# Side-chain changes in a minibinder against a Nocardioides methyltransferase domain

The surface that the binder covers combines a loop rich in glycine, where backbone is exposed, with a neighbouring patch of hydrophobic side chains edged by lysine and arginine. It belongs to the methylated-DNA-[protein]-cysteine S-methyltransferase DNA binding domain-containing protein of Nocardioides. The binder has 77 residues and meets this surface with the first and third of its helices. All structures and binding effects described here are computed by a model, not measured in a laboratory.

Target sequence: MPTDTVPNLARQAEQILVAIARESVDPITYGELAERLTPEGQRAVPARQIGKVIVEMRDRRGTWSWTPFLTAWVVNADTGEPGEGYFVNGVGDAAAVRAKTHERLVGGIYEA

Starting binder: QSLKEELKLYAESIFDVLDEAEKLVAQPDASEKKIDALIDTSIKKLIKRFPLISKKQISAGVNIVRDGAIAKLRAKQ

The two are predicted to dock like this:
Amino acid sequence: MPTDTVPNLARQAEQILVAIARESVDPITYGELAERLTPEGQRAVPARQIGKVIVEMRDRRGTWSWTPFLTAWVVNADTGEPGEGYFVNGVGDAAAVRAKTHERLVGGIYEA
Amino acid sequence: QSLKEELKLYAESIFDVLDEAEKLVAQPDASEKKIDALIDTSIKKLIKRFPLISKKQISAGVNIVRDGAIAKLRAKQ
């Protein structure tokens, strides 16, 4: 049964990323997110699917109004920065977004 | 100010726009029209405040906030 459509993966990614964001300002890579989204014993989620998941979180109706900011936690291993399409230069410096979002999660302003 | 510094301050401003949009969504008389008015005003203000950040980039960032706010409003209704 396919449960790994882009909207389903985005809902799972939201939960993974909010848990990470509550604990740390440190990002994860696209590869690490793919691994966390991959069910035990199954083929890895393809890289192109991760890109679609990020777009879904950024541009679609996530669980929270601040869901798009969680995409600041997903970075290229080579650069340590989000992919070029992450913001399309939208919301500014990724590290600043992570710091502010983390602060709001820890302080209870953002409830997950 | 450098572009890097503007991008940091701009990120803070985006969170301010989100806060204002969430206040509008929480009002009993919330409407998409009021949200769009806030978004339009915010884009104009941020374009003026951050001359090193392109208009396209600012519009895209503020519209991320718009889309989230509209979604939450529709879910309430």
């Amino acid at each position: 049964m396919p449960t790994d459509t882009v909207p389903n993966l985005a809902r799972q990614a939201e939960q993974i990323l909010v848990a990470i964001a509550r604990e740390s300002v440190d990002p994860i890579t696209y590869g690490e997110l793919a691994e966390r989204l991959t069910p035990e014993g199954q083929r890895a989620v393809p890289a192109r699917q991760i890109g679609k998941v990020i777009v879904e979180m950024r541009d679609r109706r996530g669980t929270w109004s601040w869901t798009p900011f969680l995409t600041a936690w997903v970075v290229n291993a080579d650069t340590g920065e989000p992919g070029e399409g992450y913001f399309v230069n939208g919301v500014g410096d990724a590290a600043a977004v992570r710091a502010k979002t983390h602060e709001r999660l820890v302080g209870g302003i953002y409830e997950a | 100010q450098s572009l890097k510094e503007e991008l940091k301050l701009y990120a803070e401003s985006i969170f301010d726009v989100l806060d204002e949009a969430e206040k509008l969504v929480a009002q009993p008389d919330a409407s998409e029209k009021k949200i769009d008015a806030l978004i339009d005003t915010s884009i104009k203000k941020l374009i003026k405040r951050f001359p090193l950040i392109s208009k396209k980039q600012i519009s895209a960032g503020v519209n991320i906030v718009r889309d989230g706010a509209i979604a939450k409003l529709r879910a309430k209704q």

Each step changes the parent sequence, the best design up to that point, and is compared with it. Changed residues always belong to the binder.

## 1. F15->D

F15, on helix 1, lies against the target's F69, V97, K100, R104 and Y110. With aspartate in its place, predicted affinity falls sharply, and the model cannot place the binder reliably. A short, charged side chain is probably a poor cover for this largely nonpolar patch, despite the basic residues nearby.

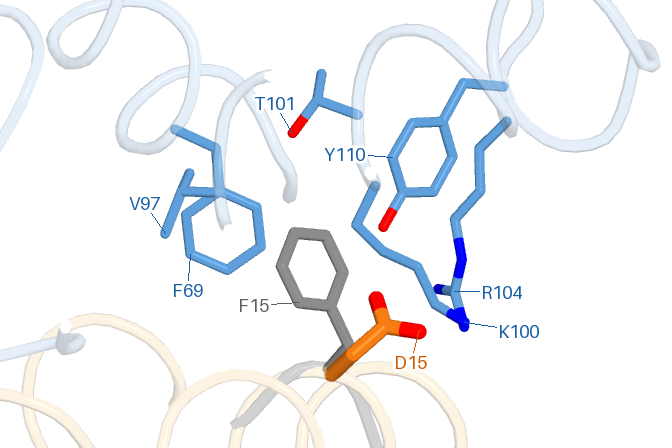
F15->D, laid onto the parent's pose, near target F69, V97, K100, R104 and Y110, with the old side chain gray, the new one orange and target residues blue. Dashes in these pictures mark polar contacts in a single prediction; only those that persist from model to model count as bonds in the text.

## 2. Y10->R

Y10, also on helix 1, rests along the target's G90, V91 and G92 and hydrogen-bonds to the G90 backbone. The arginine variant ranks lower. It has no dependable pose, so the cause remains unclear.

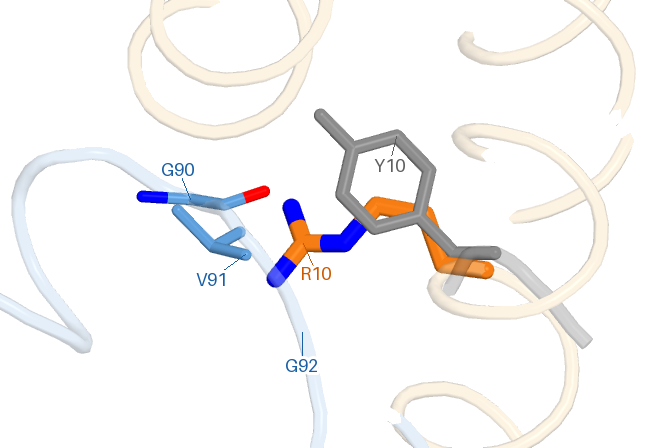
Y10->R beside target G90, V91 and G92.

## 3. Y10->A/Q57->S

Both Y10 and Q57, on helix 3, touch the target's G90. The double change is predicted to bind more weakly. Each smaller residue contacts only the target's V91, and the hydrogen bond from position 10 is gone, which may leave the loop less well held.

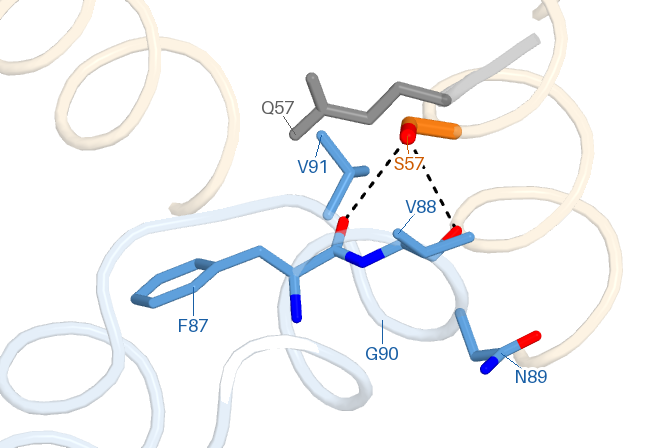
Q57->S beside the target loop from F87 to V91.

## 4. E12->D

E12, on helix 1, leans on the target's K100. Shortening it leaves predicted affinity about level, and the parent stays. D12 forms a salt bridge with K100 and binder L7 gains a backbone hydrogen bond to target D93, while binder Q57 leaves target G90. These gains and losses may cancel.

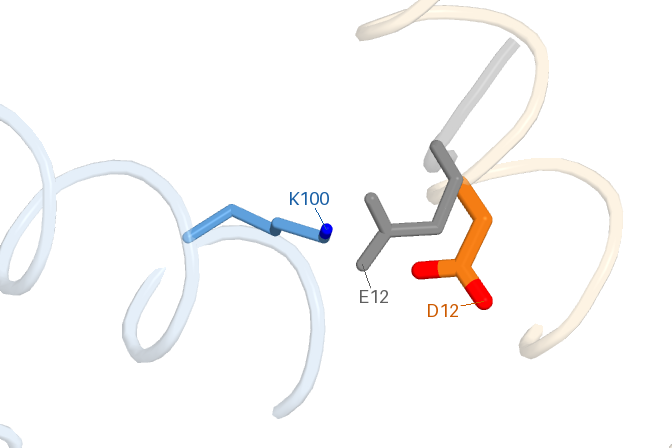
E12->D beside target K100.

## 5. Q57->S/G61->Q/D67->W

All three sit on helix 3: Q57 contacts the target's G90, G61 grazes G90 and V91, and D67 brushes R61. The variant is predicted to bind far worse. No reliable pose emerges; added bulk at 61 or 67 could be responsible, but this step cannot separate the changes.

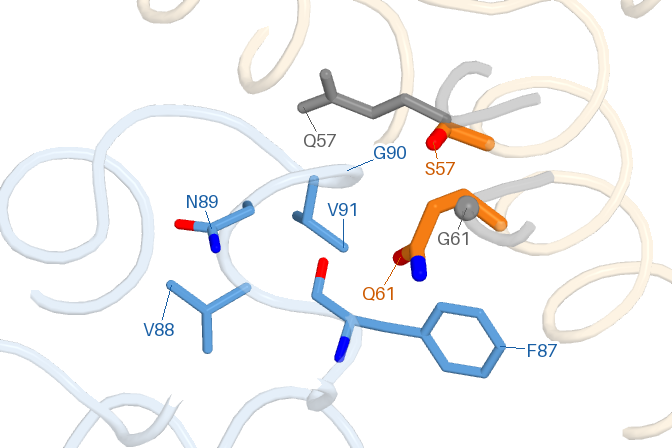
G61->Q and Q57->S beside the target loop from F87 to V91.

## 6. Y10->K

Lysine replaces the tyrosine that covers the target's G90 to G92. The ranking hardly moves, and the change is not kept. K10 retains the hydrogen bond to the G90 backbone and the contact with V91, which may be enough. Since lysine is tolerated, positive charge alone is unlikely to explain step 2.

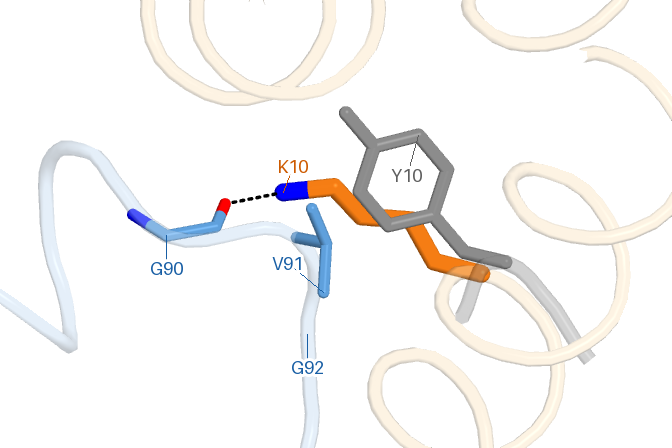
Y10->K beside target G90, V91 and G92.

## 7. Q57->S

Q57, which rests on the target's G90, now changes alone. Predicted affinity rises greatly, and the variant becomes the parent sequence. S57 sits against target F87 and N89, while binder L7 gains contacts with V88 and N89 and a backbone hydrogen bond to D93. The smaller side chain probably lets the loop settle closer. The losses in steps 3 and 5 therefore point to the accompanying changes.

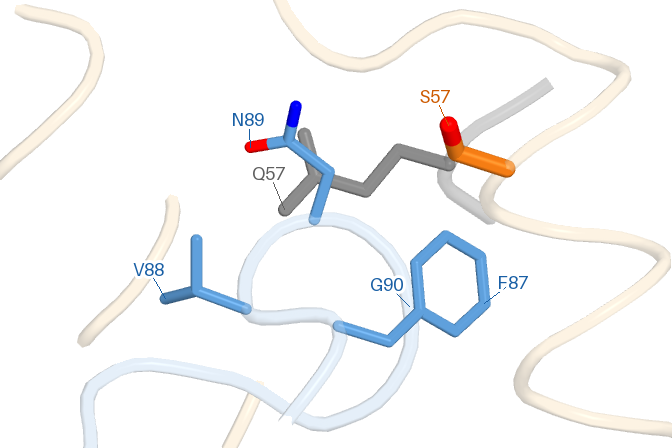
Q57->S beside target F87, V88, N89 and G90.

## 8. G61->N

One helical turn beyond S57, G61 only skims the target's F87 and G90. Asparagine here ranks much lower. N61 contacts F87 and V88, but binder L7 loses the interactions it gained in step 7. The added side chain seems to displace the loop.

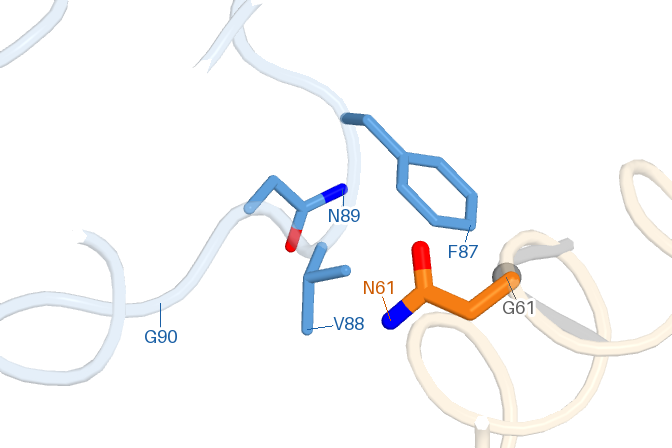
G61->N beside target F87, V88, N89 and G90.

## 9. Y10->E/S59->K

Y10 still covers and hydrogen-bonds to the target's glycine loop, whereas S59, on helix 3, has no lasting target contact. The pair is predicted to bind much more weakly. E10 hardly reaches the loop, and binder L7 and I53 both lose target N89. Because K59 also stays clear of the target, the glutamate is the likelier cause.

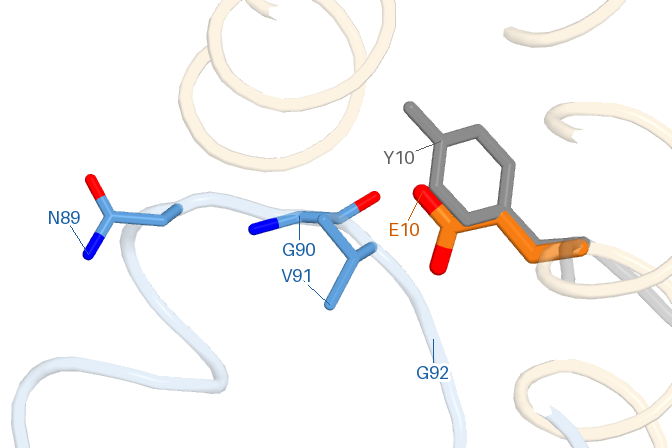
Y10->E beside target N89, G90, V91 and G92.

## 10. L7->F/I64->L/G68->H

L7, on helix 1, contacts the target's V88, N89 and D93. On helix 3, I64 meets target R58 and P68, and G68 grazes S65. Predicted affinity falls. The binder shifts, with F7 reaching target F87, L64 reaching F69 and H68 hydrogen-bonding to S65. Lost contacts of binder I14 with F69 and F15 with Y110 may outweigh these gains, though no single change can be blamed.

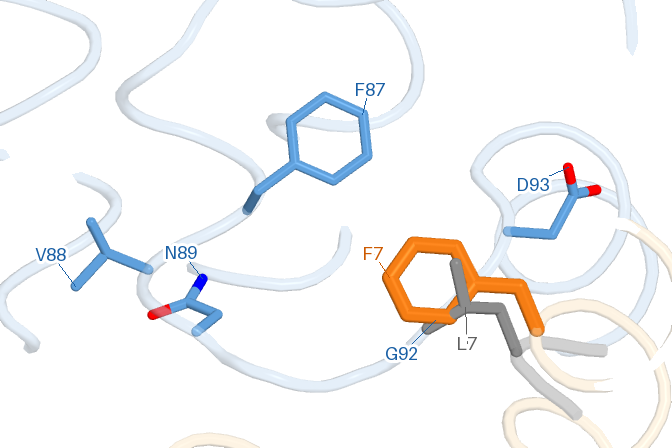
L7->F beside target F87, V88, N89, G92 and D93.

## 11. L7->R/I14->E/D67->N

L7 lies on the target loop, I14 on helix 1 touches the target's F69, and D67 has no stable partner. This combination ranks lower. R7 hydrogen-bonds to the target's V91 backbone, but E14 scarcely meets F69, and binder Y10 loses its bond to G90. A carboxylate facing an aromatic ring is a plausible, unproven cause.

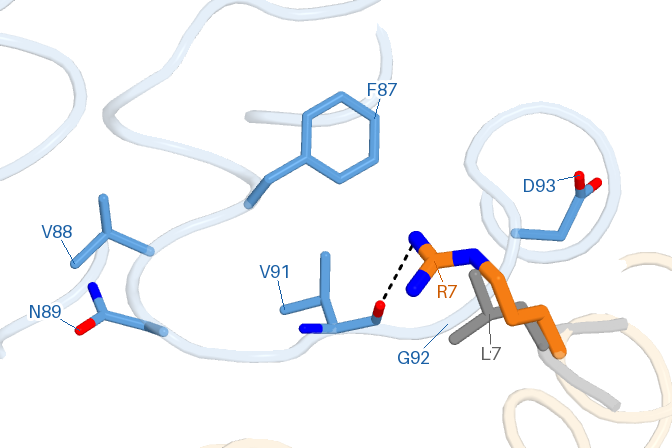
L7->R beside target F87, V88, N89, V91, G92 and D93.

## 12. L7->R/Y10->E/K45->E

L7 and Y10 both lie along the target loop between V88 and D93, while K45, on helix 2, makes no steady contact. The variant is predicted to bind more tightly, and all three changes carry forward. In a shifted pose, R7 lies on target F87, G92 and D93, and E10 hydrogen-bonds to the G92 backbone. Binder L18 and E22 engage target R104, the latter by a salt bridge, although I14 and L18 leave F69. R7 and E10, opposite charges a turn apart, may support each other.

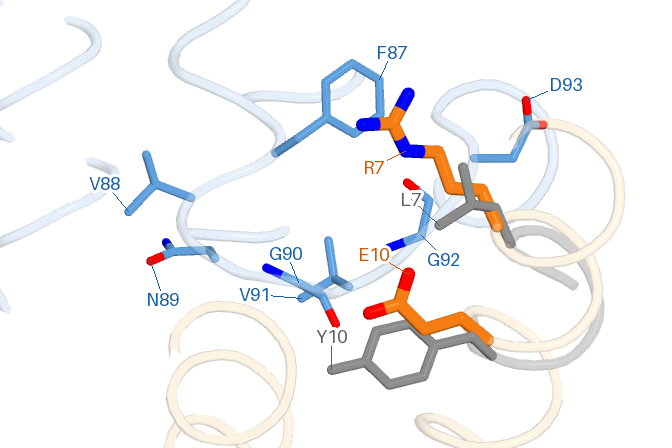
L7->R and Y10->E beside the target loop from F87 to D93.

## 13. R7->L

R7, in contact with the target's F87, G92 and D93, reverts to leucine. Predicted affinity falls steeply. L7 keeps the backbone bond to D93 but misses F87, binder E10 loses target V91, and L18 and E22 lose R104. This isolates arginine as important in this parent, perhaps because its length and charge suit the aromatic F87 and acidic D93.

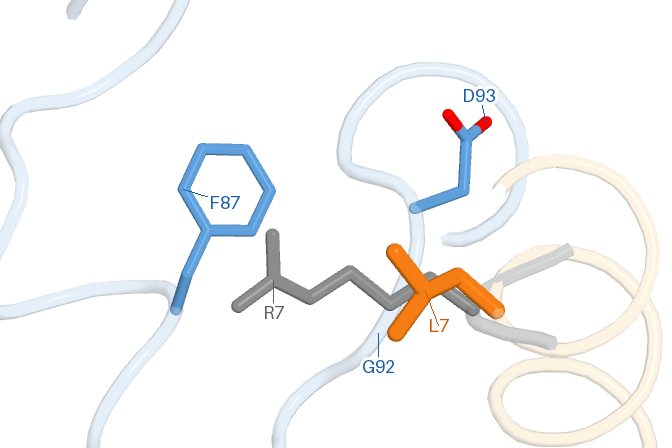
R7->L beside target F87, G92 and D93.

## 14. R7->P/D19->T/G68->S

R7 bonds through its backbone to the target's D93, D19 on helix 1 forms a salt bridge with R104, and G68 lies just within reach of S65. The result ranks far lower and cannot be docked with confidence. Proline lacks a backbone NH and threonine lacks a charge, so either could remove an anchor.

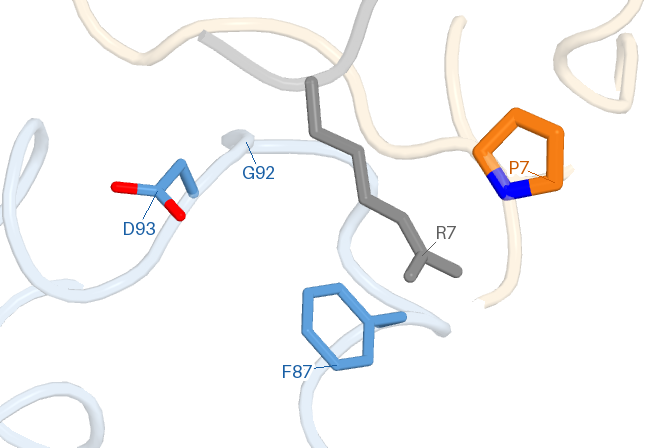
R7->P, laid onto the parent's pose, near target F87, G92 and D93.

## 15. E10->A/F15->I/A60->Q

E10 holds the target's G90 to G92, F15 covers the hydrophobic patch, and A60, on helix 3, touches target N89. Predicted binding is essentially unchanged, so the parent remains. A10 and Q60 contribute little contact, but as the pose shifts, binder R7 takes over the hydrogen bond to G92. I15 still covers F69, V97 and K100, suggesting that nonpolar character matters more here than an aromatic ring.

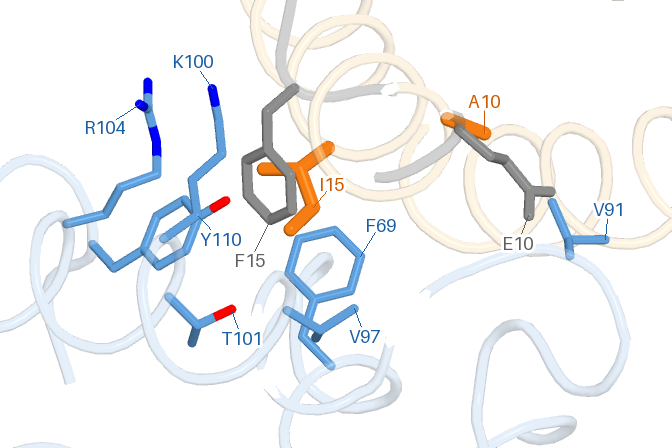
F15->I and E10->A beside target F69, V91, V97, K100 and R104.

## 16. I64->P

I64 rests against the target's P68, F69 and N89. The proline variant is predicted to bind far more weakly, and its position on the target is uncertain. Proline probably distorts helix 3 as well as reducing nonpolar contact.

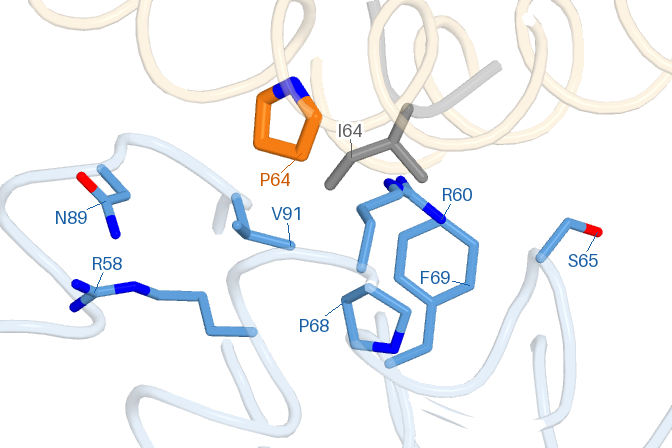
I64->P beside target P68, F69 and N89.

## 17. L46->S/A71->R

Neither L46, on helix 2, nor A71, on helix 3, consistently touches the target. Together the changes rank higher and enter the parent sequence. R71 reaches the target's S65 and binder I14 regains F69, while S46 stays clear. The longer side chain may extend the interface, but its effect is not isolated.

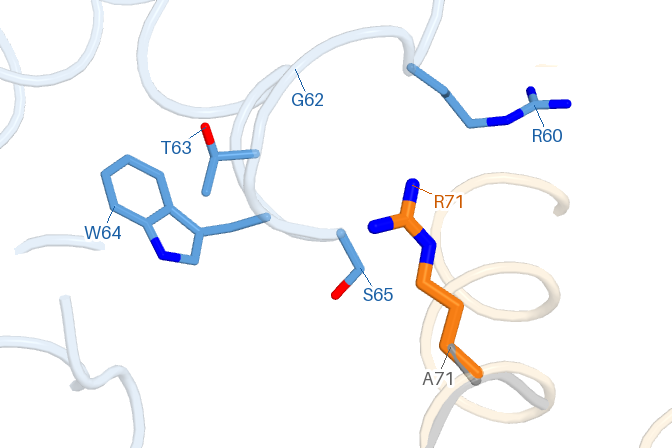
A71->R beside target R60, G62, T63, W64 and S65.

## 18. G61->T

G61 makes only glancing contact with the target's N89, G90 and V91. With threonine, predicted affinity falls by a wide margin. T61 hydrogen-bonds to the G90 backbone and touches V91, but binder E10 loses its hold on G90 and G92. As with asparagine, a side chain here appears to gain local contacts at the expense of helix 1.

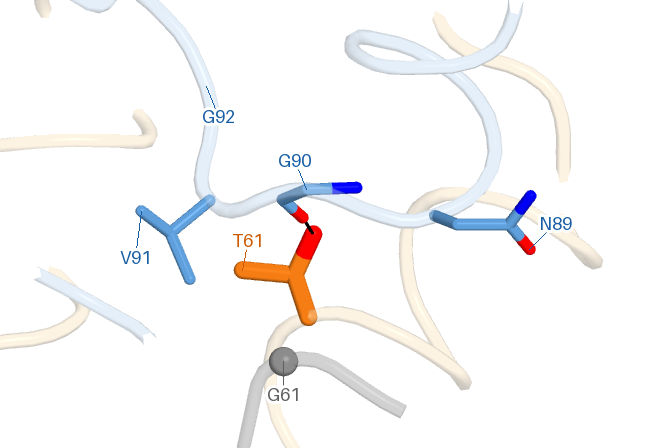
G61->T beside target N89, G90, V91 and G92.

## The resulting design and what the target favors

The best design comes from step 17 and carries L7->R/Y10->E/K45->E/L46->S/Q57->S/A71->R. It ranks far higher than the starting binder, with a confidently modelled interface.

Final binder: QSLKEERKLEAESIFDVLDEAEKLVAQPDASEKKIDALIDTSIKESIKRFPLISKKSISAGVNIVRDGAIRKLRAKQ

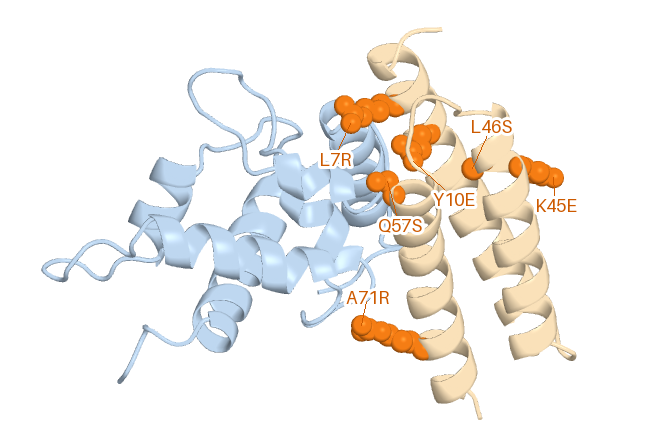
The final complex, with the target pale blue, the binder pale orange and side chains that differ from the start as orange spheres.

Along the target loop from F87 to D93, the predictions favor a close fit to the backbone. Binder position 57 does best with serine, which in the final model hydrogen-bonds to the F87 and V88 backbone, and position 61 with glycine. Arginine is favored at 7 when 10 is glutamate. Position 10 depends on its context: variants with alanine or glutamate there rank lower alongside L7 but are tolerated alongside R7.

Over the target's F69 and V97, the predictions favor nonpolar side chains at binder positions 14, 15 and 64. Around the edge, the final model pairs binder D19 and E22 with target R104 and binder D67 with target R60, while R71 reaches S65.

The models argue against acidic residues on the hydrophobic patch, proline in the contacting helices and a larger residue at 61. They also suggest that a new contact is worth little if it loosens the binder's hold on the loop.